# An antibody Fv against a DUF3232 domain-containing protein

The starting design was an antibody Fv set against a largely helical surface of a DUF3232 domain-containing protein from Gemmiger. All structures and binding outcomes here came from computational prediction, and none was measured in an experiment.

Target: MTNIEKIKQLAGAVDTDLQEEVESVIINAGKYVAAVTTMECAALNLQNRKGEDYRSEVSRTDTARSRVHNAFIDSVNFANKLADSFGTEKIYTGGPERRDYGDFAFAIVKEIYDNRQ

Starting design: VH: DVQLQESGPSLVKPSQTLSLTCSVTGDSVTRRQWSWIRKFPGNRLEYMGYVNRKGKTYYNPSLKSRISITRDTSKNQYYLDLNSVTTEDTATYYCANLTRGYWGQGTLVTVSA VL: DIVLTQSPATLSVTPGNSVSLSCRASQSVDFFLHWYQQKSHESPRLLIKFADNLESGIPSRFSGSGSGTDFTLSINSVETEDFGMYFCQQERSRPYTFGGGTKLEIK

Structure prediction before any mutation:
Amino acid sequence: MTNIEKIKQLAGAVDTDLQEEVESVIINAGKYVAAVTTMECAALNLQNRKGEDYRSEVSRTDTARSRVHNAFIDSVNFANKLADSFGTEKIYTGGPERRDYGDFAFAIVKEIYDNRQ
Amino acid sequence: DVQLQESGPSLVKPSQTLSLTCSVTGDSVTRRQWSWIRKFPGNRLEYMGYVNRKGKTYYNPSLKSRISITRDTSKNQYYLDLNSVTTEDTATYYCANLTRGYWGQGTLVTVSA
Amino acid sequence: DIVLTQSPATLSVTPGNSVSLSCRASQSVDFFLHWYQQKSHESPRLLIKFADNLESGIPSRFSGSGSGTDFTLSINSVETEDFGMYFCQQERSRPYTFGGGTKLEIK
């Protein structure tokens, strides 16, 4: 079962207002990947150009990335708590580090693109 | 900024149907699970029921099928109907979304002859 | 129905002191326990959701703990705006239920 299929199966099992909280994992993965991309573009601009405007942009985009990273991690951990309470399979069983959750977000987004093709 | 606003009569006679409207602004009535809760004199709160994102309803069995919750997506409103009221239904009625902590200001409904 | 029993019914406190409010469930609600504050003539205000998650905009002097059947709301250094009613509410099992409340009042 794909990561998206596990997330949607859990959302169906919780038959409560919490379905939106479970579905937010996919939304937050997209937000995190977009934030990483934005920050990397800012960092590339700083590397290729000399100016404080780019340094400020890297700082601002890194702060934004960190916030969505936390939101994604929180939504994954909450979804796993719901899975335990409703007796379903956890949606995430990877490592405990922030980077491991980041990899999970990228895997979710890759599934979205792969399904379009 | 999500706001909920209850409206309807403040006085209803016994045996009539109590009908209330919740107007939702800042969010869609189809995006969330929307609830009705009432507070009796003496500070006792009772969960009455909900309509969820898919339009499915749940009703507290204590209301013995007297309750109906509906919604109108074009007006962005949802509704409470409580049939065959008695003086024991006198309460302040709230519309709410519990997960997001959104509550209307409440409307006192008195059931009296 | 799951009965939530709150204690004490009334708690008198001098501002600046810390307090703890108890909510006990008749059967496990896992972590599906929320705390509300309601002041006179106001709507309930969500403080803590899912036992220990502080709601955005709520002062950090509020905290929640517990799981299963025993839950606690703690207020460090009570301020004058904190006086009012406090309710717990469970969302584990329908019908959802509220506790009878604890009135926090000035000593």
């Amino acid at each position: 079962m794909t990561n998206i299929e596990k997330i949607k199966q859990l959302a169906g099992a919780v038959d409560t207002d919490l379905q939106e909280e479970v579905e937010s994992v996919i939304i937050n993965a997209g937000k995190y990947v977009a934030a990483v991309t934005t920050m990397e573009c800012a960092a590339l601009n700083l590397q290729n150009r000399k100016g404080e405007d780019y340094r400020s942009e890297v700082s601002r985009t890194d702060t934004a990335r960190s916030r969505v990273h936390n939101a994604f991690i929180d939504s994954v951990n909450f979804a796993n708590k719901l899975a335990d309470s409703f007796g379903t399979e956890k949606i995430y069983t990877g490592g405990p580090e922030r980077r491991d959750y980041g990899d999970f977000a990228f895997a979710i987004v890759k599934e979205i693109y792969d399904n379009r093709q | 900024d999500v706001q909920l606003q209850e409206s309807g009569p403040s006085l209803v006679k016994p045996s009539q149907t109590l009908s209330l409207t919740c107007s939702v602004t800042g969010d869609s009535v189809t995006r969330r699970q929307w609830s009705w809760i009432r507070k009796f004199p003496g500070n006792r709160l009772e969960y009455m029921g909900y309509v969820n994102r898919k339009g499915k309803t749940y009703y507290n069995p204590s209301l013995k099928s007297r309750i109906s919750i509906t919604r109108d997506t074009s007006k962005n409103q949802y509704y409470l109907d409580l049939n065959s009221v008695t003086t024991e239904d006198t309460a302040t009625y709230y519309c709410a979304n519990l997960t997001r902590g959104y509550w209307g200001q409440g409307t006192l409904v008195t059931v009296s002859a | 129905d799951i009965v939530l029993t709150q204690s004490p019914a009334t708690l008198s406190v001098t501002p600046g002191n810390s307090v703890s409010l108890s909510c006990r469930a008749s059967q496990s609600v896992d972590f599906f326990l929320h705390w509300y504050q309601q002041k006179s003539h106001e709507s309930p205000r969500l403080l803590i959701k899912f036992a220990d998650n502080l709601e955005s905009g709520i002062p950090s002097r509020f905290s929640g703990s517990g799981s299963g059947t025993d839950f606690t709301l703690s207020i460090n250094s009570v301020e004058t705006e904190d006086f009012g009613m406090y309710f717990c509410q469970q969302e584990r099992s329908r019908p959802y239920t509220f506790g009878g409340g604890t009135k926090l009042e000035i000593k």

Numbering runs sequentially along each chain rather than by an antibody scheme. Binder residues carry VH or VL, and unlabelled residues belong to the target.

VH faced an acidic stretch. VH R31, R32 and R100 formed salt bridges with E20, VH R100 also reached E21, and VH Q33 and N97 hydrogen-bonded to D17. VL covered a mostly hydrophobic patch, with VL F31, F32 and F50 spread over L18, F78, K81, L82, S85 and F86. VL D30 and R92 hydrogen-bonded to S85.

Each mutant was built on the best design so far, called the template, and compared with it.

## 1. VH T99S with VL R92F/Y96S

This mutant underperformed the starting design by a wide margin in silico. VH T99 had grazed D17 and L18, VL R92 had bonded to the S85 backbone, and VL Y96 had lacked a stable contact. Phenylalanine cannot donate arginine's hydrogen bond, but the mutant could not be placed reliably, leaving the cause open.

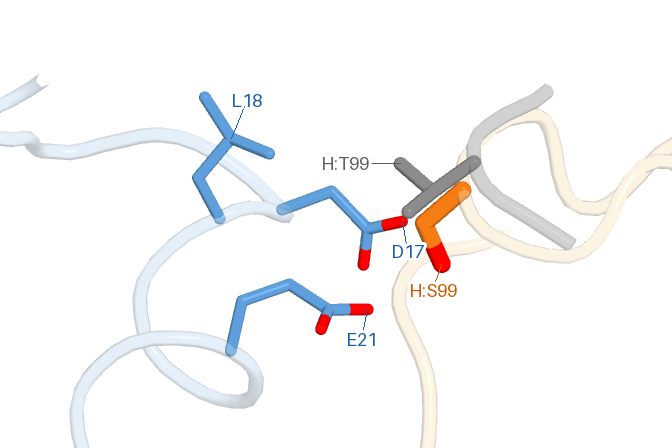
VH T99S laid onto the template's pose near D17, L18 and E21, with the old side chain gray, the new one orange and target residues blue. In every panel, a dashed line is a polar contact in that particular model; the text goes by what most predictions agree on, which may be fewer bonds.

## 2. VH Y50N

The swap outperformed the template in silico and was kept. In CDR-H2, the tyrosine had only brushed D15, whereas the smaller asparagine hydrogen-bonded to D17, a natural pairing of amide and carboxylate. The interface also shifted. VH R53 met E20, VL E91 met L18 and VL R92 met F86, while VH R31 lost its salt bridge and VH Q33 and N97 their bonds to D17.

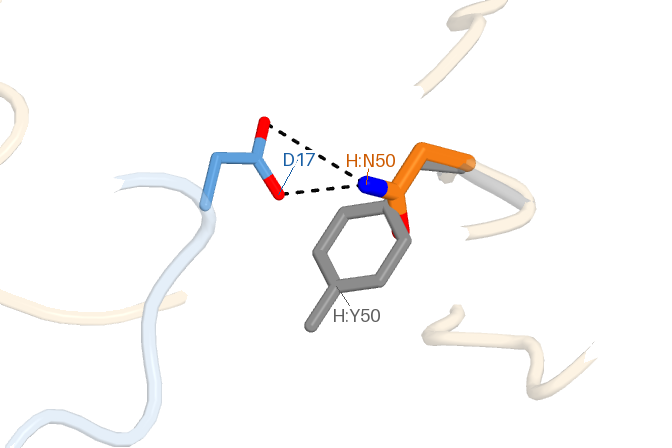
VH Y50N beside D17, with the old binder laid onto the new pose.

## 3. VL R94D

In silico, this charge reversal in CDR-L3 underperformed. The template's arginine lay against T16 and formed a salt bridge with D17. Aspartate held no lasting contact, probably being both too short and repelled by the acidic surface. VH N50 also lost its bond to D17, and restored contacts from VH R31 and Q33 did not compensate.

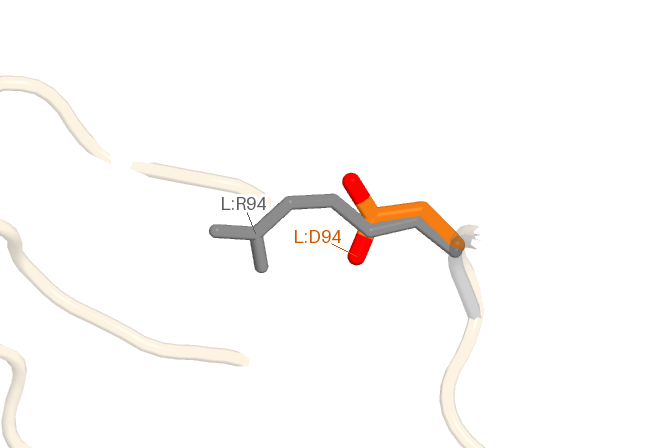
VL R94D with the old binder laid onto the new pose and no target residue close enough to be drawn.

## 4. VL R92Y

The mutant underperformed severely in silico. The CDR-L3 arginine had bonded to the S85 backbone while resting against F86, and with tyrosine no dependable pose emerged. A rigid ring apparently could not replace a flexible, positively charged chain here.

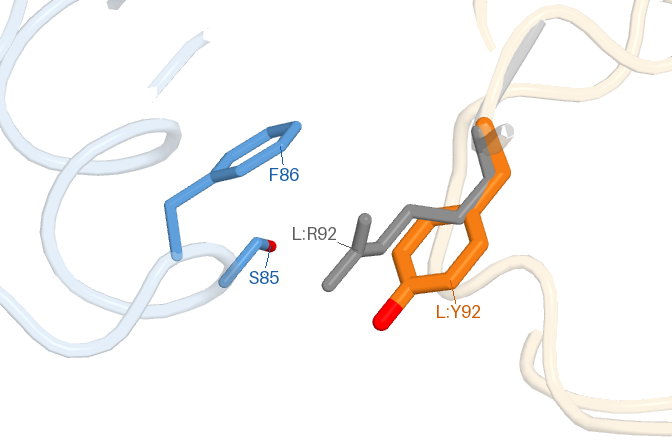
VL R92Y laid onto the template's pose beside S85 and F86.

## 5. VH N50Y/L98M with VL R92H

These swaps underperformed heavily in silico, and the mutant's placement was uncertain. They removed both the amide that bonded to D17 and the arginine that met S85 and F86, while VH L98 had held no regular contact. Earlier mutants made the first and last swaps plausible culprits.

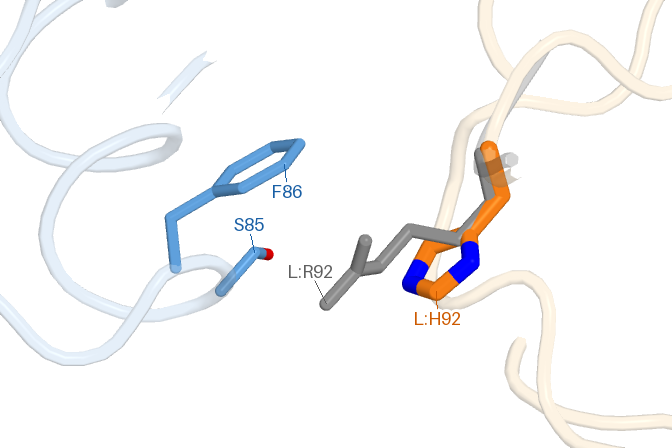
VL R92H laid onto the template's pose beside S85 and F86.

## 6. VL F32Y/R92K

The pair greatly underperformed the template in silico. VL F32 of CDR-L1 had nestled among L18, L82, S85 and F86, and VL R92 had shared the last two partners. Although both swaps were chemically conservative, no trustworthy pose resulted, and their effects could not be separated.

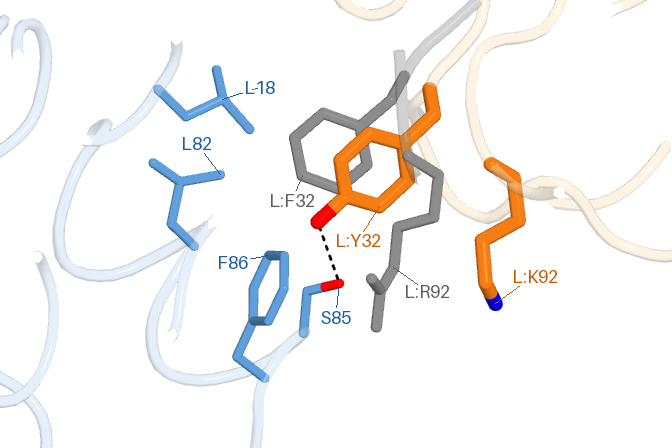
VL F32Y/R92K with L18, L82, S85 and F86.

## 7. VL F31Y/R94M/Y96N

This combination also underperformed badly in silico, with no settled pose. In the template, VL F31 lay against F78 and K81, while VL R94 and Y96 both engaged T16 and D17, the tyrosine bonding to D17's side chain and backbone. Disturbing both partners of D17 at once may have been costly.

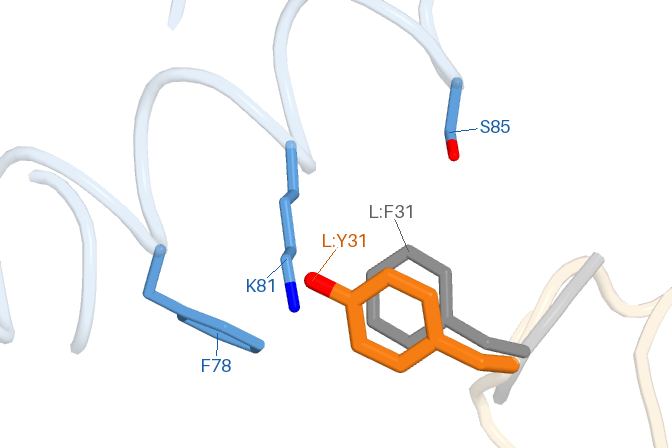
VL F31Y laid onto the template's pose near F78, K81 and S85.

## 8. VH K54Y/R100Q with VL F32W

The mutant underperformed by a large margin in silico and could not be positioned with confidence. VH K54 had only skimmed E23, but VH R100 had formed a salt bridge with E21, which neutral glutamine cannot do. Tryptophan may also have crowded the space VL F32 occupied among L18, L82, S85 and F86.

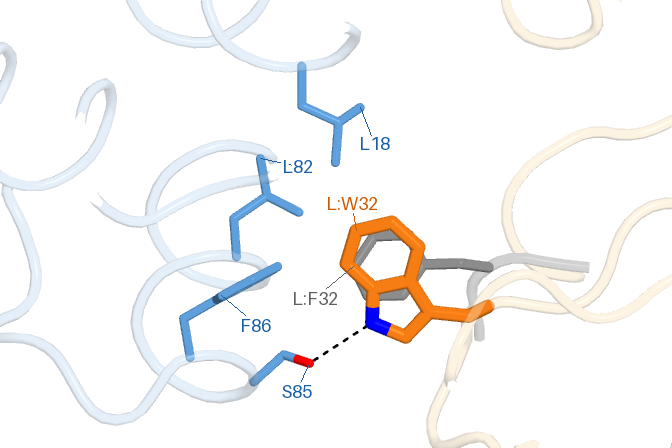
VL F32W with L18, L82, S85 and F86.

## 9. VL D30E/F31W/Y96L

Together these swaps outperformed the template in silico, and all were carried forward. In CDR-L1, VL E30 preserved the hydrogen bond to S85. VL W31 kept F78 and K81, added L82 and also bonded to S85, as suits a broad ring with an NH donor.

In CDR-L3, VL L96 still lay against T16 and D17 but lacked the tyrosine's hydrogen bonds. VH S35 took over from VH N50 in bonding to D17, and VH Q33 engaged E20. The tryptophan's wider coverage was a plausible source of the gain, though it was never tested alone.

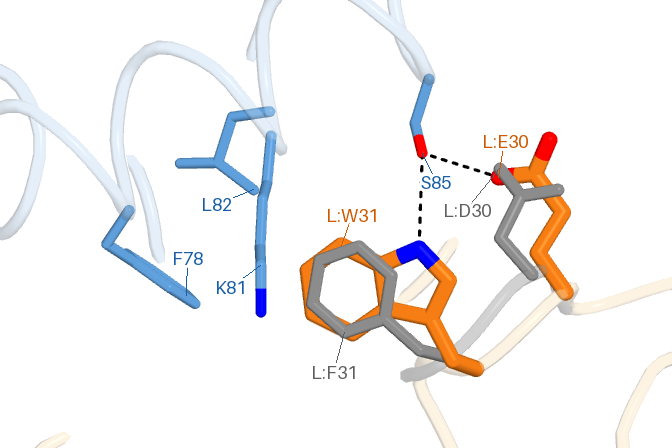
VL D30E/F31W with F78, K81, L82 and S85.

## 10. VL R92M/L96N

This mutant underperformed the new template sharply in silico. Methionine, with no side-chain donor, touched K81 in place of S85 and F86. Asparagine gave up the leucine's contacts with T16 and D17, and VH S35 lost its bond to D17. CDR-L3 thus loosened on both the hydrophobic and acidic sides.

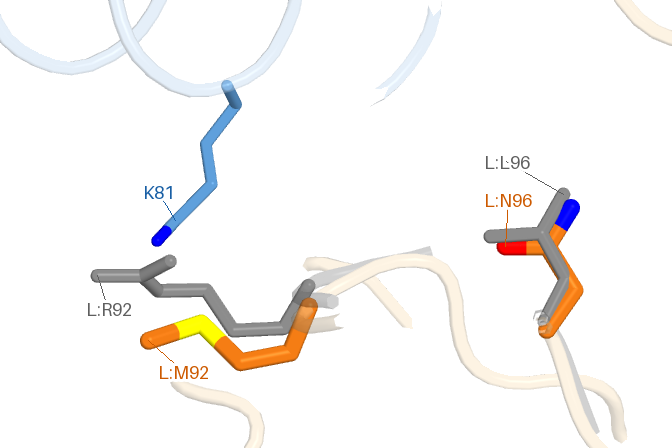
VL R92M/L96N near K81, with the old binder laid onto the new pose.

## 11. VH R53Q with VL R92S/R94F

Replacing these arginines gave a mutant that underperformed drastically in silico. VH R53 had paired with E23, VL R94 with D15 and D17, and VL R92 had met S85 and F86. No credible pose remained, perhaps because so much positive charge was withdrawn from an acidic site.

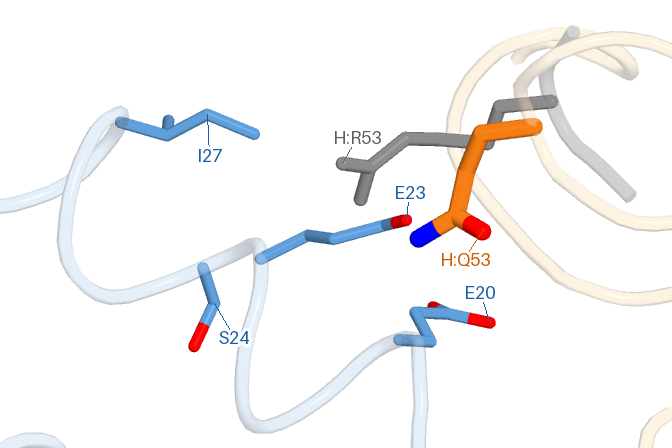
VH R53Q laid onto the template's pose near E20, E23, S24 and I27.

## 12. VL F32Y/S93L

The double swap underperformed in silico. VL Y32 retained the phenylalanine's partners and added a hydrogen bond to S85. VL L93, like the serine, only grazed T16, which VL E91 now contacted. These contacts did not explain the decline, though burying a hydroxyl among hydrophobic residues can cost more than its bond returns.

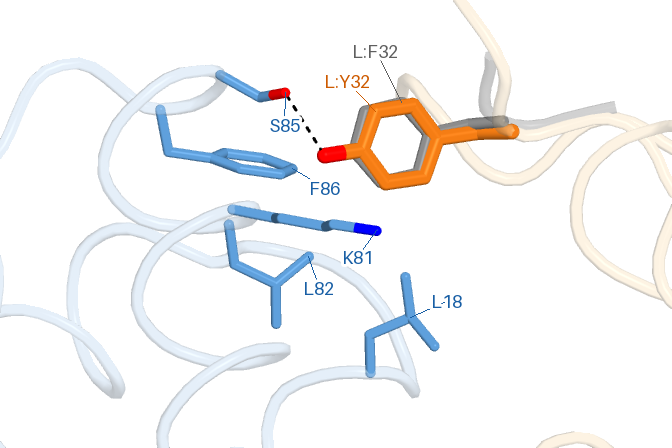
VL F32Y with L18, K81, L82, S85 and F86.

## 13. VH L98R/R100I with VL F50G

In silico, the mutant underperformed by a long way. VH R98 made a salt bridge with D17, which the leucine had merely brushed, but VH I100 forfeited the bridge to E21. In CDR-L2, glycine removed the ring covering L18 and F78, leaving only glancing contact with F78 and K81. New polar contacts, including a bridge from VL K49 to E21, apparently could not offset the losses.

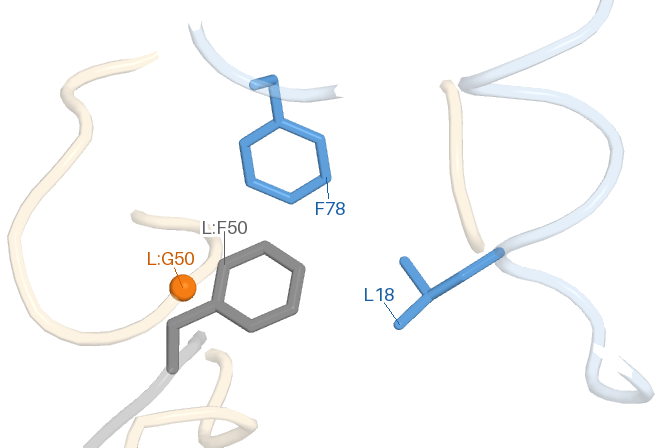
VL F50G with L18 and F78.

## 14. VH N50Y

Restoring the original tyrosine underperformed in silico. By now the asparagine only grazed D17, and the tyrosine did little more with D15 and D17. However, VL R94 lost its salt bridge to D17, and VH Q33 lost its contact with E20 and moved its bond from D17's backbone to the side chain. Asparagine's advantage may therefore have lain in leaving room for its neighbors.

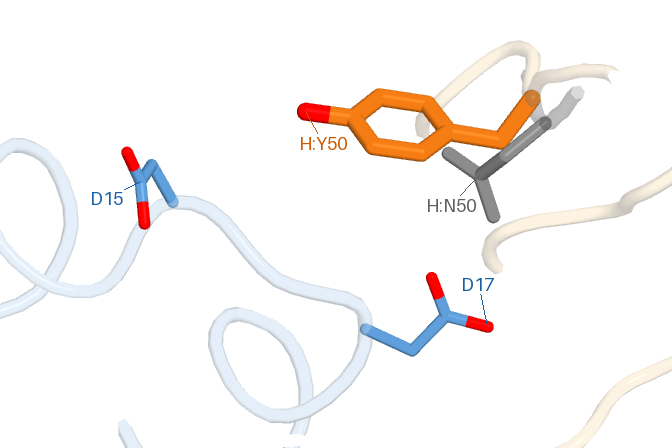
VH N50Y with D15 and D17.

## 15. VH R32M with VL R92K

This mutant outperformed the template in silico and replaced it. VL K92 kept both the bond to the S85 backbone and the contact with F86, so the failure of mutant 6 did not reflect a general intolerance of lysine. In CDR-H1, VH M32 gave up the arginine's salt bridge to E20 and found no stable partner. VL E91 gained T16, while VH R53 lost its bridge to E23. The contacts offered no clear reason for the gain, and neither swap was isolated.

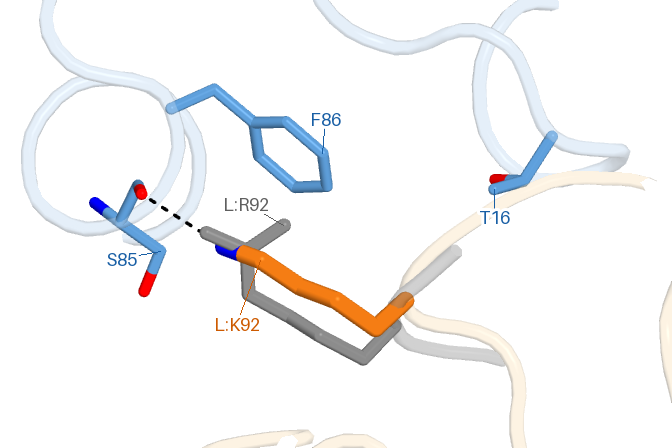
VL R92K with T16, S85 and F86.

## 16. VH R53W with VL F32L/R94T

The mutant underperformed its template dramatically in silico, without a reliable pose. VH R53 had held E20 through a salt bridge and a backbone bond, and VL R94 had bridged D15 and D17. Neither replacement was charged, and leucine offered the hydrophobic patch less surface than VL F32. Any of these could have mattered.

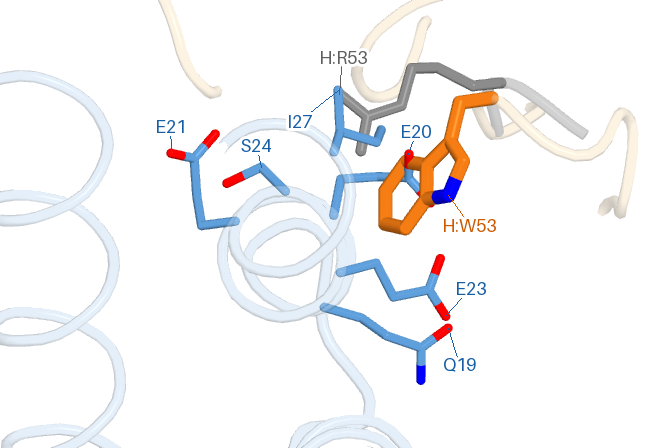
VH R53W laid onto the template's pose near Q19, E20, E21, E23, S24 and I27.

## 17. VH N50S/T99R with VL R94F

These swaps underperformed steeply in silico, again leaving the placement unresolved. VH N50 had lightly touched D17, and VH T99 had rested against E21. Any attraction between the new arginine and E21 did not rescue a mutant lacking the bridges from VL R94 to D15 and D17.

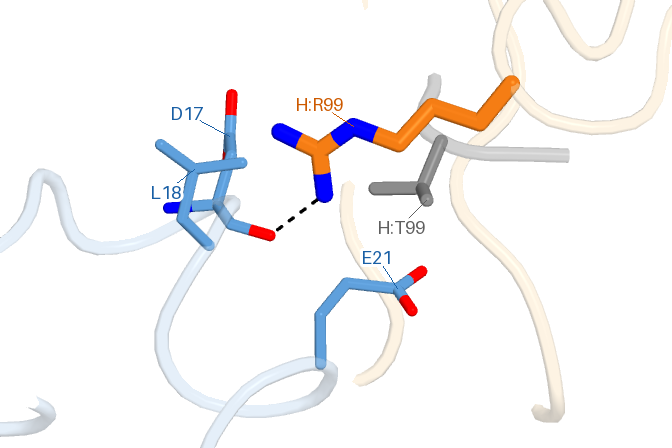
VH T99R with D17, L18 and E21.

## 18. VH R100S

This single CDR-H3 swap underperformed by a wide margin in silico. Short, neutral serine lost the salt bridge to E21 and made no consistent contact, and VL K92 slipped from F86. The arginine thus appeared to be an anchor, in keeping with mutants 8 and 13.

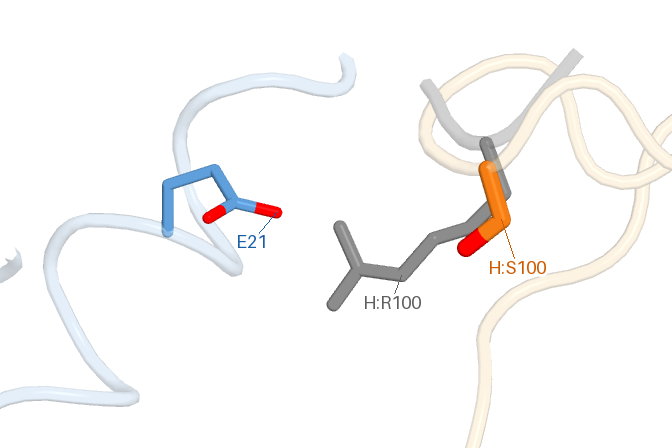
VH R100S with E21.

## What this target wants from a binder

Mutant 15 was the best design. Carrying VH R32M/Y50N and VL D30E/F31W/R92K/Y96L, it far outperformed the start in silico and had a confidently predicted interface.

Final design: VH: DVQLQESGPSLVKPSQTLSLTCSVTGDSVTRMQWSWIRKFPGNRLEYMGNVNRKGKTYYNPSLKSRISITRDTSKNQYYLDLNSVTTEDTATYYCANLTRGYWGQGTLVTVSA VL: DIVLTQSPATLSVTPGNSVSLSCRASQSVEWFLHWYQQKSHESPRLLIKFADNLESGIPSRFSGSGSGTDFTLSINSVETEDFGMYFCQQEKSRPLTFGGGTKLEIK

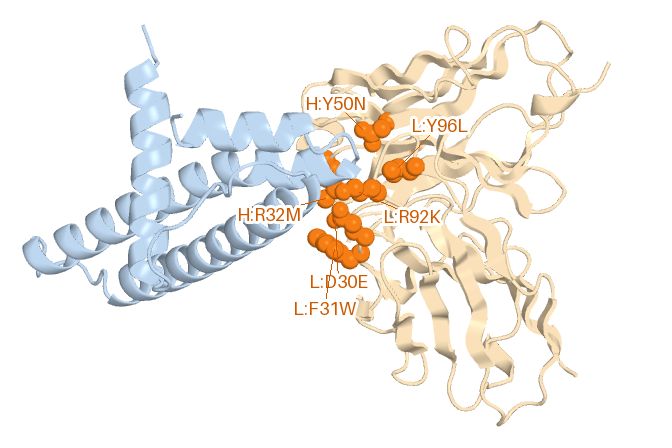
The final complex, with the target pale blue, the binder pale orange and side chains that differ from the start as orange spheres.

On the acidic side, the predictions favored long, positive side chains, above all VH R100 for E21 and VL R94 for D15 and D17, each supported by a single swap. VH R53 paired with E20, though it was only changed alongside other residues. Near D17, asparagine was preferred to tyrosine at VH 50, and VL L96 supplied nonpolar contact with T16 and D17.

Over L18, F78, K81, L82 and F86, the favored designs placed the aromatic rings of VL W31, F32 and F50, although the evidence came from combined swaps. S85 drew hydrogen bonds from VL E30, VL W31 and a flexible basic residue at VL 92, either arginine or lysine.

The predictions argued against an acid at VL 94, a ring or other neutral residue at VL 92, and removal of the charge at VH 100. Every mutant that altered VL F32 or F50 also fell behind. An added hydrogen bond or salt bridge did not guarantee better predicted binding, and the best designs kept the charged anchors and aromatic cover together.